# Designing a minibinder against hydrolase F7888_07520

The site on the putative metal-dependent hydrolase F7888_07520 posed a problem of mixed chemistry. Histidines and aromatic rings lay beside loops bearing both acids and bases, so a binder had to cover nonpolar surface while accommodating polar groups. Nothing was tested at the bench: all structures and effects on binding were computed.

Target sequence, possibly a single domain: MDHRYPIGTFEFEGEITNGVINDWIDQIEELPKLLREAVKELNNEQLDTPYRSGGWTVRQVIHHISDSHMNAYVRFKLALTEENPVIKPYDEGKWAELSDYTMPIDLSLSLLEALHSRLTNLLRSLNIEDTKKTFIHPDSGEVSIGLNIGIYAWHGRHHLAHITSLIKHKGW

Starting minibinder: QVEEVLAALAEAGLNYAQAYKVLQRARREILARIEANGGRPTPEDERLLDVVYDALEILDHKMY

Folding the sequences together gives this model.
């Protein structure tokens, strides 16, 4: 297992069915609780430990999940309300160096709980034709809502696995 | 070097998502070779896998 990809990359082949989408939505819904359970007993020294050599600290990973999923939330709404809109990517590395990444993790944990509640309510309201609507990432091209649901189900679990793998390795 | 790999993929006309899929295939091929070698990477496959993982991570950060 490589510390950069403890659960592998996002890979999906086949038809995006309602069953597949519902499973991904369930994963998105569960993430904030799983994240809080994983980190609630960590002290500041543990939170400020990199999850791997050269990687972000646990604190930075938690705030990054919040920022990434806030951007994703906007991308979903733009794709649903506009005709194939071009989204603006963000510089996640530079965002992680801003002063708010030093703040208490509860701020981002609480934000994620509210954000994922609204997001999953929205996503569950969609029919299969809505999931074929798209946005354009300027550097990667067209992304469907259906595929984007799967990407962010994986992305949350990906970063959760960075944290839980560190906790296990350290014996915390 | 990771930057040289990413630059070569861009010069081939691949966007970030297309480059990512190429790197995913490369990862699978390298892992299959390691498995065929009894789970022991050669030094070359170890180096290649490391470069592939670095490149995948950079692209993930740029897309998501």
């Amino acid at each position: 297992m490589d510390h950069r990809y403890p659960i592998g990359t996002f890979e999906f082949e086949g038809e995006i069915t309602n069953g597949v989408i519902n499973d991904w939505i369930d994963q998105i819904e569960e993430l904030p609780k799983l994240l809080r359970e994983a980190v609630k007993e960590l002290n500041n020294e543990q939170l400020d430990t990199p999850y791997r050599s050269g990687g972000w600290t646990v604190r930075q990973v938690i705030h990054h999940i919040s920022d990434s999923h806030m951007n994703a939330y906007v991308r979903f709404k733009l794709a649903l309300t506009e005709e194939n809109p071009v989204i603006k990517p963000y510089d996640e590395g530079k965002w992680a160096e801003l002063s708010d990444y030093t703040m208490p993790i509860d701020l981002s944990l609480s934000l994620l709980e509210a954000l994922h509640s609204r997001l999953t309510n929205l996503l569950r309201s969609l029919n299969i034709e809505d999931t074929k609507k798209t946005f354009i990432h300027p550097d990667s091209g067209e992304v469907s809502i259906g595929l984007n649901i799967g990407i962010y189900a994986w992305h949350g679990r990906h970063h959760l696995a960075h944290i839980t793998s560190l906790i296990k390795h350290k014996g915390w | 070097q990771v930057e040289e790999v990413l630059a070569a993929l861009a010069e081939a006309g691949l966007n970030y998502a297309q480059a990512y899929k190429v790197l995913q295939r490369a990862r699978r091929e390298i892992l299959a070779r390691i498995e065929a070698n009894g789970g022991r990477p050669t030094p070359e496959d170890e180096r290649l896998l490391d470069v592939v993982y670095d490149a995948l991570e950079i692209l993930d950060h740029k897309m998501y």

The binder approached with its second and third helices and its C-terminal residue. Each candidate carried several swaps and was compared with the current lead, initially this starting design. Residues belong to the binder unless assigned to the target.

## 1. N15D and Q24M

The predicted effect of N15D with Q24M was negative. Loop residue 15 lost its hydrogen bond to the backbone of target S140. In helix 2, methionine could not reproduce glutamine's hydrogen bonds to target T9 and F10, and R28 lost its salt bridge to target E11.

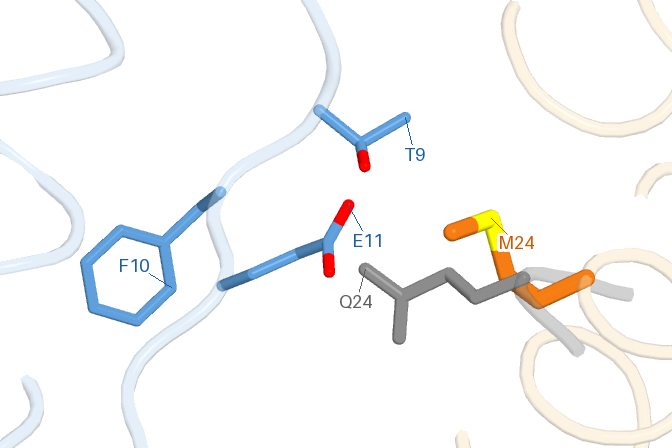
Q24M beside target T9, F10 and E11, with the old side chain gray, the new one orange and target residues blue. These views use one predicted model apiece and draw its polar contacts as dashes; a bond that most other predictions lack is treated as absent in the text.

## 2. Y16N and E57L

Y16N with E57L was predicted to be harmful. In helix 3, L57 still lay against target R4 and Y5 but surrendered glutamate's hydrogen bond to target Y51 and salt bridge to target R52. N16 added a hydrogen bond to target D139's backbone, yet both it and N15 lost contact with target S140.

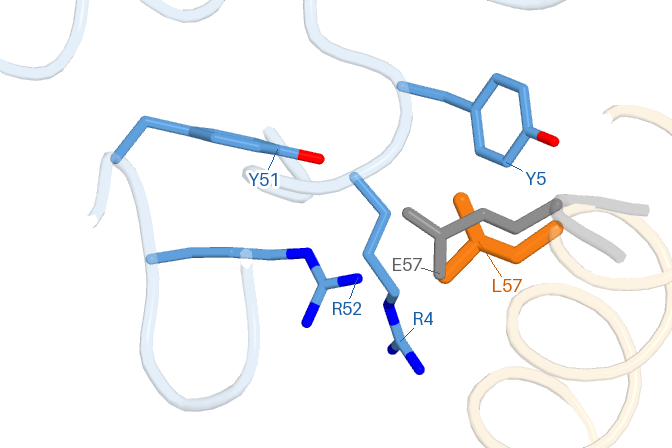
E57L with target R4, Y5, Y51 and R52.

## 3. Y20F and L56N

Together, Y20F and L56N were predicted to be strongly deleterious. F20 still touched target T9, and N56 kept leucine's contacts with target Y5, so the contacts explained little. A polar amide may have been a poor substitute for leucine against that aromatic ring.

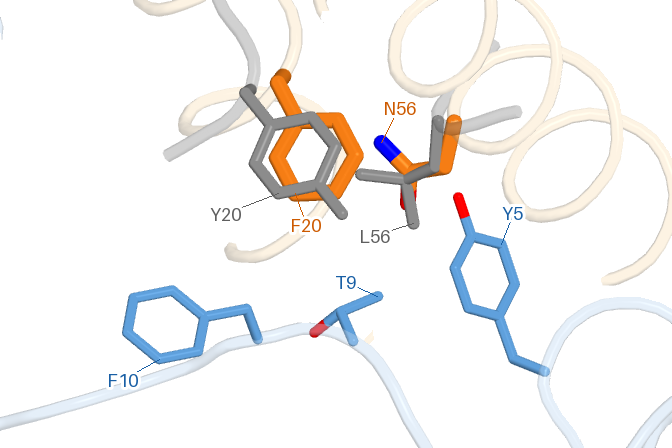
Y20F and L56N near target Y5, T9 and F10.

## 4. R27N, L56I and E57K

For R27N, L56I and E57K, the predicted effect was sharply negative. Lysine replaced the salt bridge to target R52 with a probably repulsive pairing of positive charges. I56 additionally reached target T9, while position 27, already peripheral, lost touch with the target.

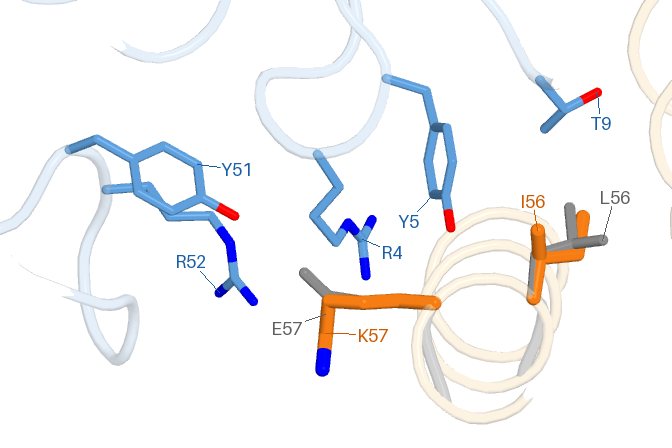
E57K and L56I among target R4, Y5, T9, Y51 and R52.

## 5. Q1M, E3Q and L48A

Q1M, E3Q and L48A were predicted to be neutral as a set. None of these positions made lasting contact with the target before or after, which probably explained the tolerance. The starting design remained the current lead.

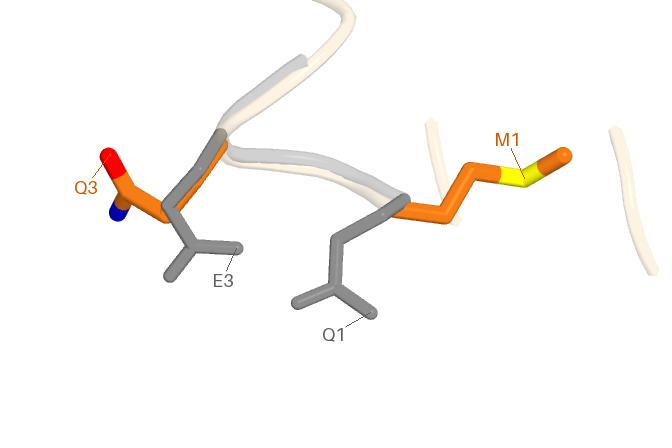
Q1M and E3Q, with no target residue near enough to draw.

## 6. D50Y, Y53F and Y64F

The combination of D50Y, Y53F and Y64F was predicted to be deleterious. In helix 3, Y50 traded a salt bridge to target R4 for simple packing, and F53 no longer touched that arginine. Terminal F64 kept its backbone hydrogen bonds to target S68, Y90 and Y152 but stopped packing against the last of these.

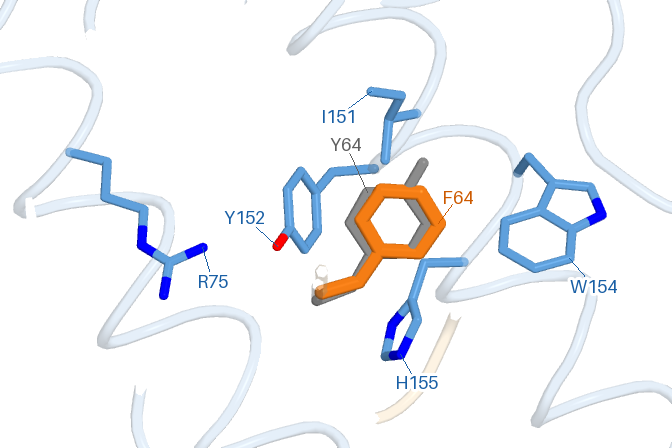
Y64F amid target R75, I151, Y152, W154 and H155.

## 7. V51L and Y64F

Pairing V51L with Y64F had a negative predicted effect. Position 51 stayed off the interface, F64 again lost packing against target Y152, and D60 slipped from target W154. This suggested that the terminal hydroxyl helped seat the ring, although V51L could have acted indirectly.

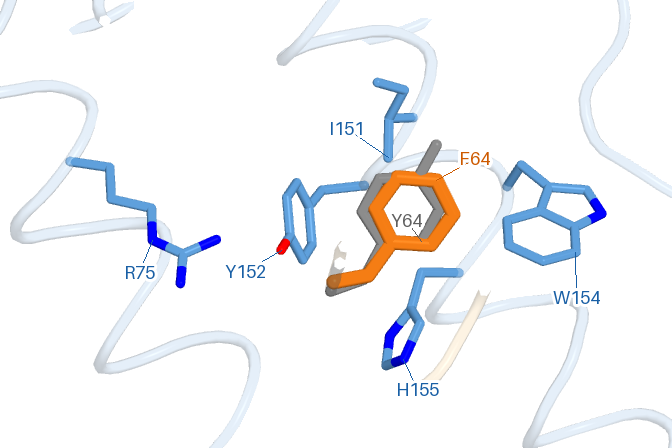
Y64F shown with target I151, Y152 and W154.

## 8. Y53V and D60S

Y53V with D60S was predicted to be very harmful. Valine preserved the contacts with target D2, R4 and Y5. Serine kept aspartate's hydrogen bond to target Y5 but lost packing against that ring and target W154, so the hydrogen bond alone seemed insufficient.

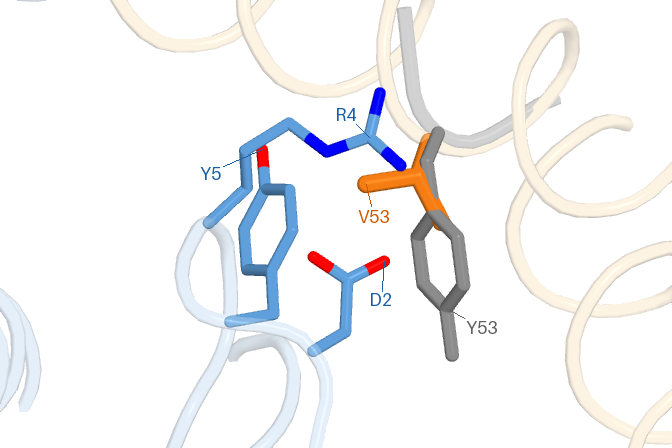
Y53V beside target D2, R4 and Y5.

## 9. N15Q, D50K and Y53L

N15Q, D50K and Y53L gave a strongly negative predicted effect. Lysine could not form aspartate's salt bridge to target R4, and L53 also lost that neighbor. Q15 left the interface, while Y16 and A17 came away from target S140. New salt bridges from R27 and E57 apparently did not compensate.

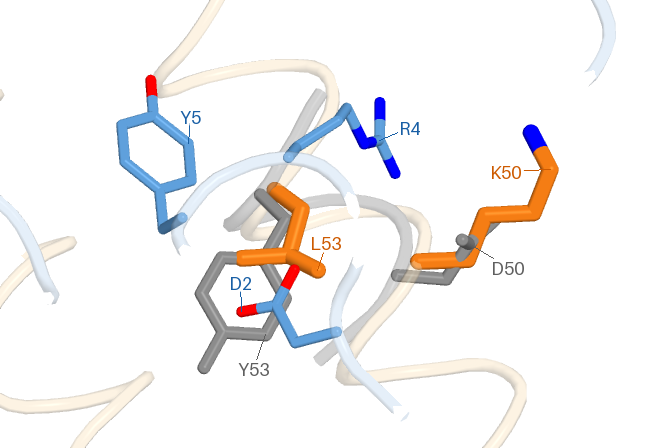
Y53L and D50K near target D2, R4 and Y5.

## 10. R27Q and D60E

The swaps R27Q and D60E were predicted to be harmful. Position 27 remained marginal, and E60 retained aspartate's contacts with target Y5 and W154. The contacts offered no clear cause, though the longer acid may have fitted less comfortably.

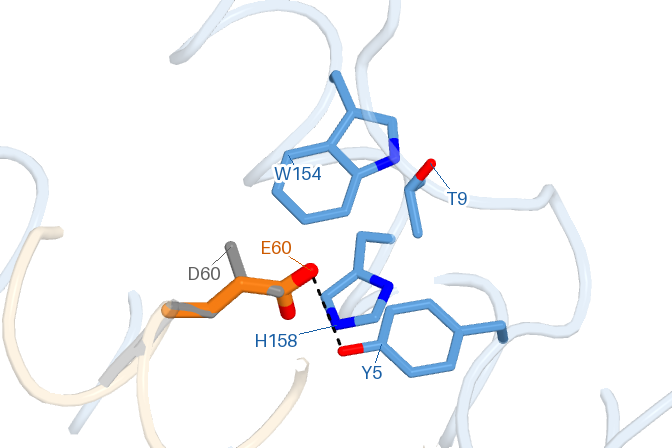
D60E with target Y5, T9, W154 and H158.

## 11. Y20F, D50G and Y64F

Combining Y20F, D50G and Y64F was predicted to be severely deleterious. F20 stayed against target T9, but glycine removed the salt bridge to target R4 and may have loosened helix 3. F64 lost its backbone hydrogen bonds and retained only packing against target I151.

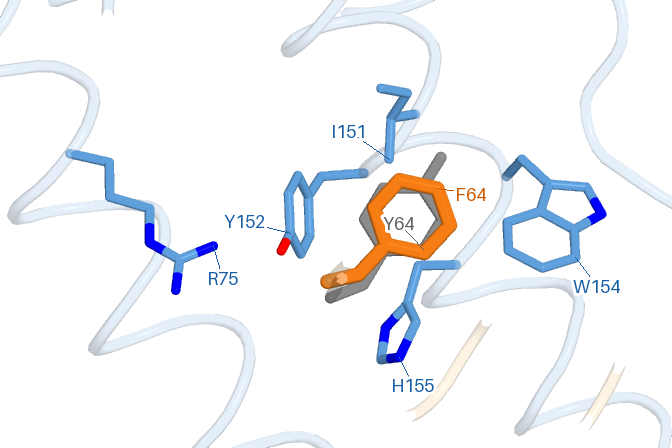
Y64F near target R75, I151, Y152 and W154.

## 12. L56I and M63Q

For L56I with M63Q, the predicted effect was strongly negative. I56 lost its backbone hydrogen bond to target Y5 and touched target T9; branching near the backbone may have suited this helical position poorly. Q63 exchanged methionine's packing against target S140 for a hydrogen bond.

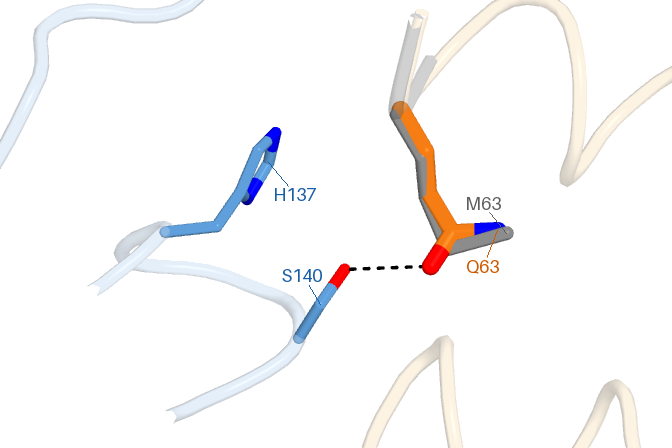
M63Q beside target H137 and S140.

## 13. Y53L and D54E

Y53L with D54E was predicted to be beneficial, and this candidate became the current lead. Leucine covered target D2, R4 and Y5 as tyrosine had, while E54 gave up the salt bridge to target R4. The contacts did not explain the gain. Both new residues generally favor helices more than their predecessors, which may have steadied helix 3.

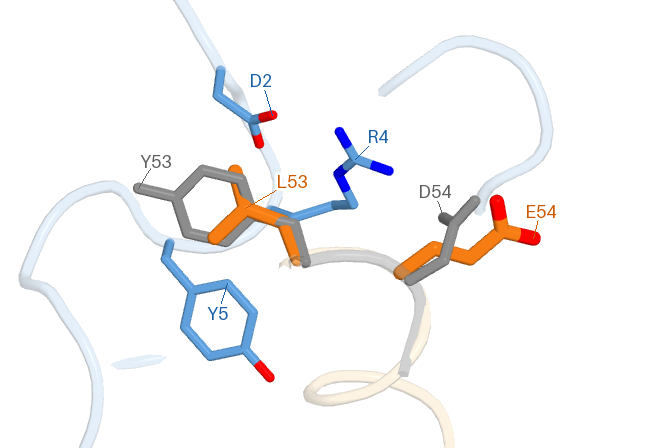
Y53L and D54E next to target D2, R4 and Y5.

## 14. Y16E, L53Y and D60E

Against the new lead, Y16E, L53Y and D60E were predicted to be very harmful. E16 put a negative charge beside target D139, and the restored Y53 missed target R4. Although E60 touched target W154, the nearby terminus lost backbone hydrogen bonds, from M63 to target R75 and from Y64 to target S68 and Y90.

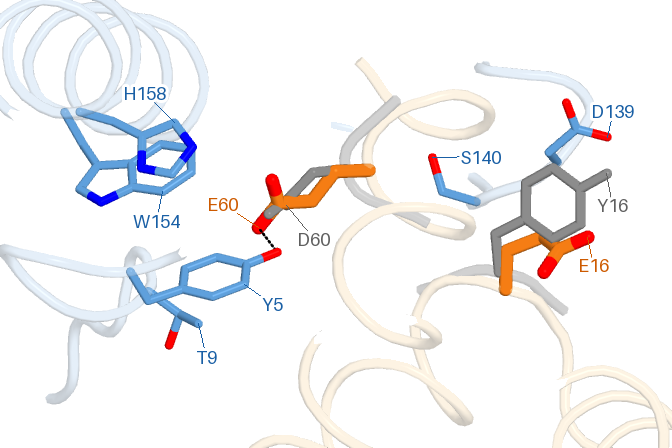
D60E and Y16E with target Y5, D139, S140 and W154.

## 15. N15S, D60V and H61R

The predicted effect of N15S, D60V and H61R was heavily negative. S15 lost the hydrogen bond to target S140, and nonpolar V60 lost the one to target Y5. R61 added packing against target W56 but brought positive charge close to target R52, a likely source of repulsion.

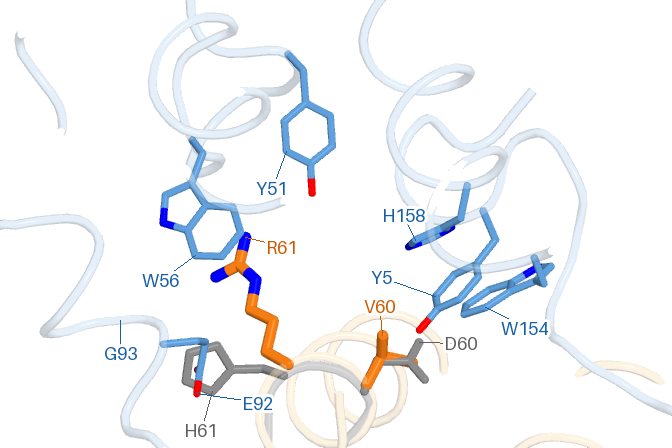
H61R and D60V among target Y5, W56, E92 and W154.

## 16. L53G, L56V and K62F

L53G, L56V and K62F were predicted to be highly deleterious. Glycine all but abandoned target D2, R4 and Y5, and V56 lost its backbone hydrogen bond to target Y5. Both residues also tend to weaken helices. F62 retained lysine's backbone hydrogen bond to target H137.

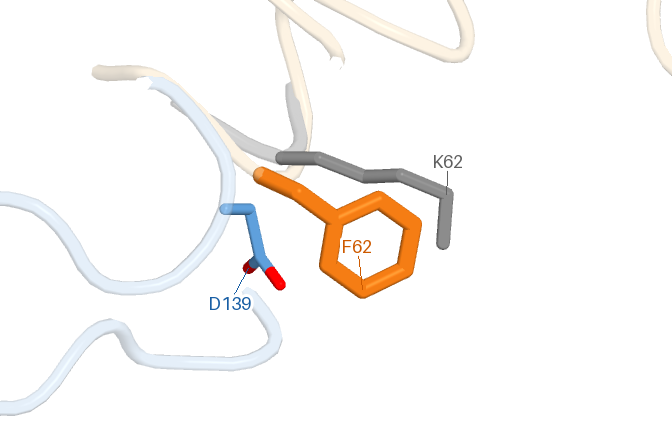
K62F near target D139.

## 17. Y20P, L53Y and K62T

With Y20P, L53Y and K62T, the predicted effect was severely negative. The binder could not be placed reliably, so its contacts could not be compared. Proline lacks a backbone NH and may have disrupted helix 2 where Y20 had rested on target T9.

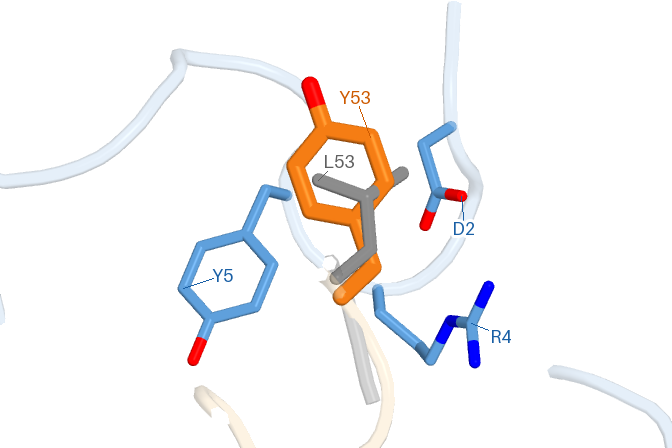
L53Y with target D2, R4 and Y5.

## 18. Q24Y, E57L and H61L

Q24Y, E57L and H61L were predicted to be helpful, and all were carried forward. Y24 hydrogen-bonded to target E11 in place of target T9 and F10. L61 added packing against target W56 to its contact with target E92. L57 again gave up the polar links to target Y51 and R52, but E54 now formed salt bridges to target R4 and R52.

That replacement partner may explain why E57L could accompany a gain here, unlike in candidate 2, although the other swaps also differed.

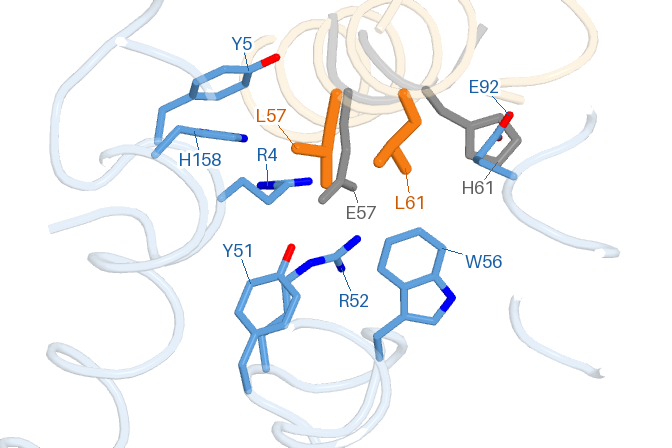
E57L and H61L among target R4, Y5, R52, W56 and E92.

## What the target wanted from a binder

Candidate 18 was the best overall, with a confidently modelled interface. It differed from the start by Q24Y, Y53L, D54E, E57L and H61L.

Final sequence: QVEEVLAALAEAGLNYAQAYKVLYRARREILARIEANGGRPTPEDERLLDVVLEALLILDLKMY

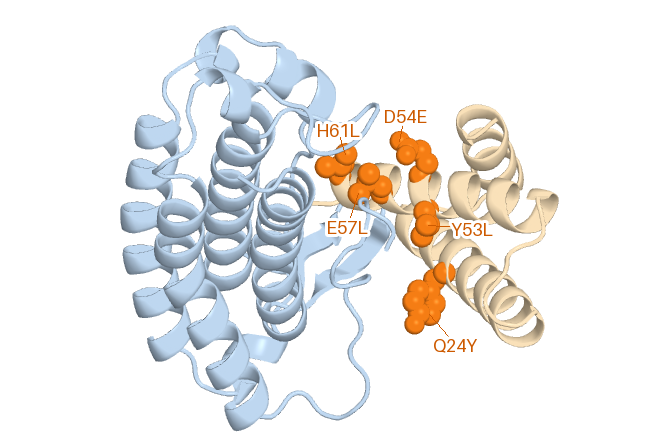
The final complex, with the target pale blue, the binder pale orange and side chains changed from the start as orange spheres.

The predictions favored a helix 3 that combined acids with leucines, though no swap was tested alone. D50 and E54 paired with target R4, and E54 also with target R52. Leucines at 53, 56 and 57 covered the target's N-terminal loop, while L61 lay against target W56. Position 60 appeared to need a short acid that could hydrogen-bond to target Y5.

At the terminus, the favored designs kept M63 and Y64, whose backbones bonded to target R75, S68, Y90 and Y152, with the tyrosine ring against target I151 and Y152. In and just before helix 2, they kept N15, Y16 and A17 around target S140, placed Y20 on target T9, and offered Y24 and R27 to target E11.

The predictions disfavored candidates with positive charges at 50, 57 or 61, acids near target D139, substitutes for L56 or D60, phenylalanine at 64, or glycine or proline in the contacting helices.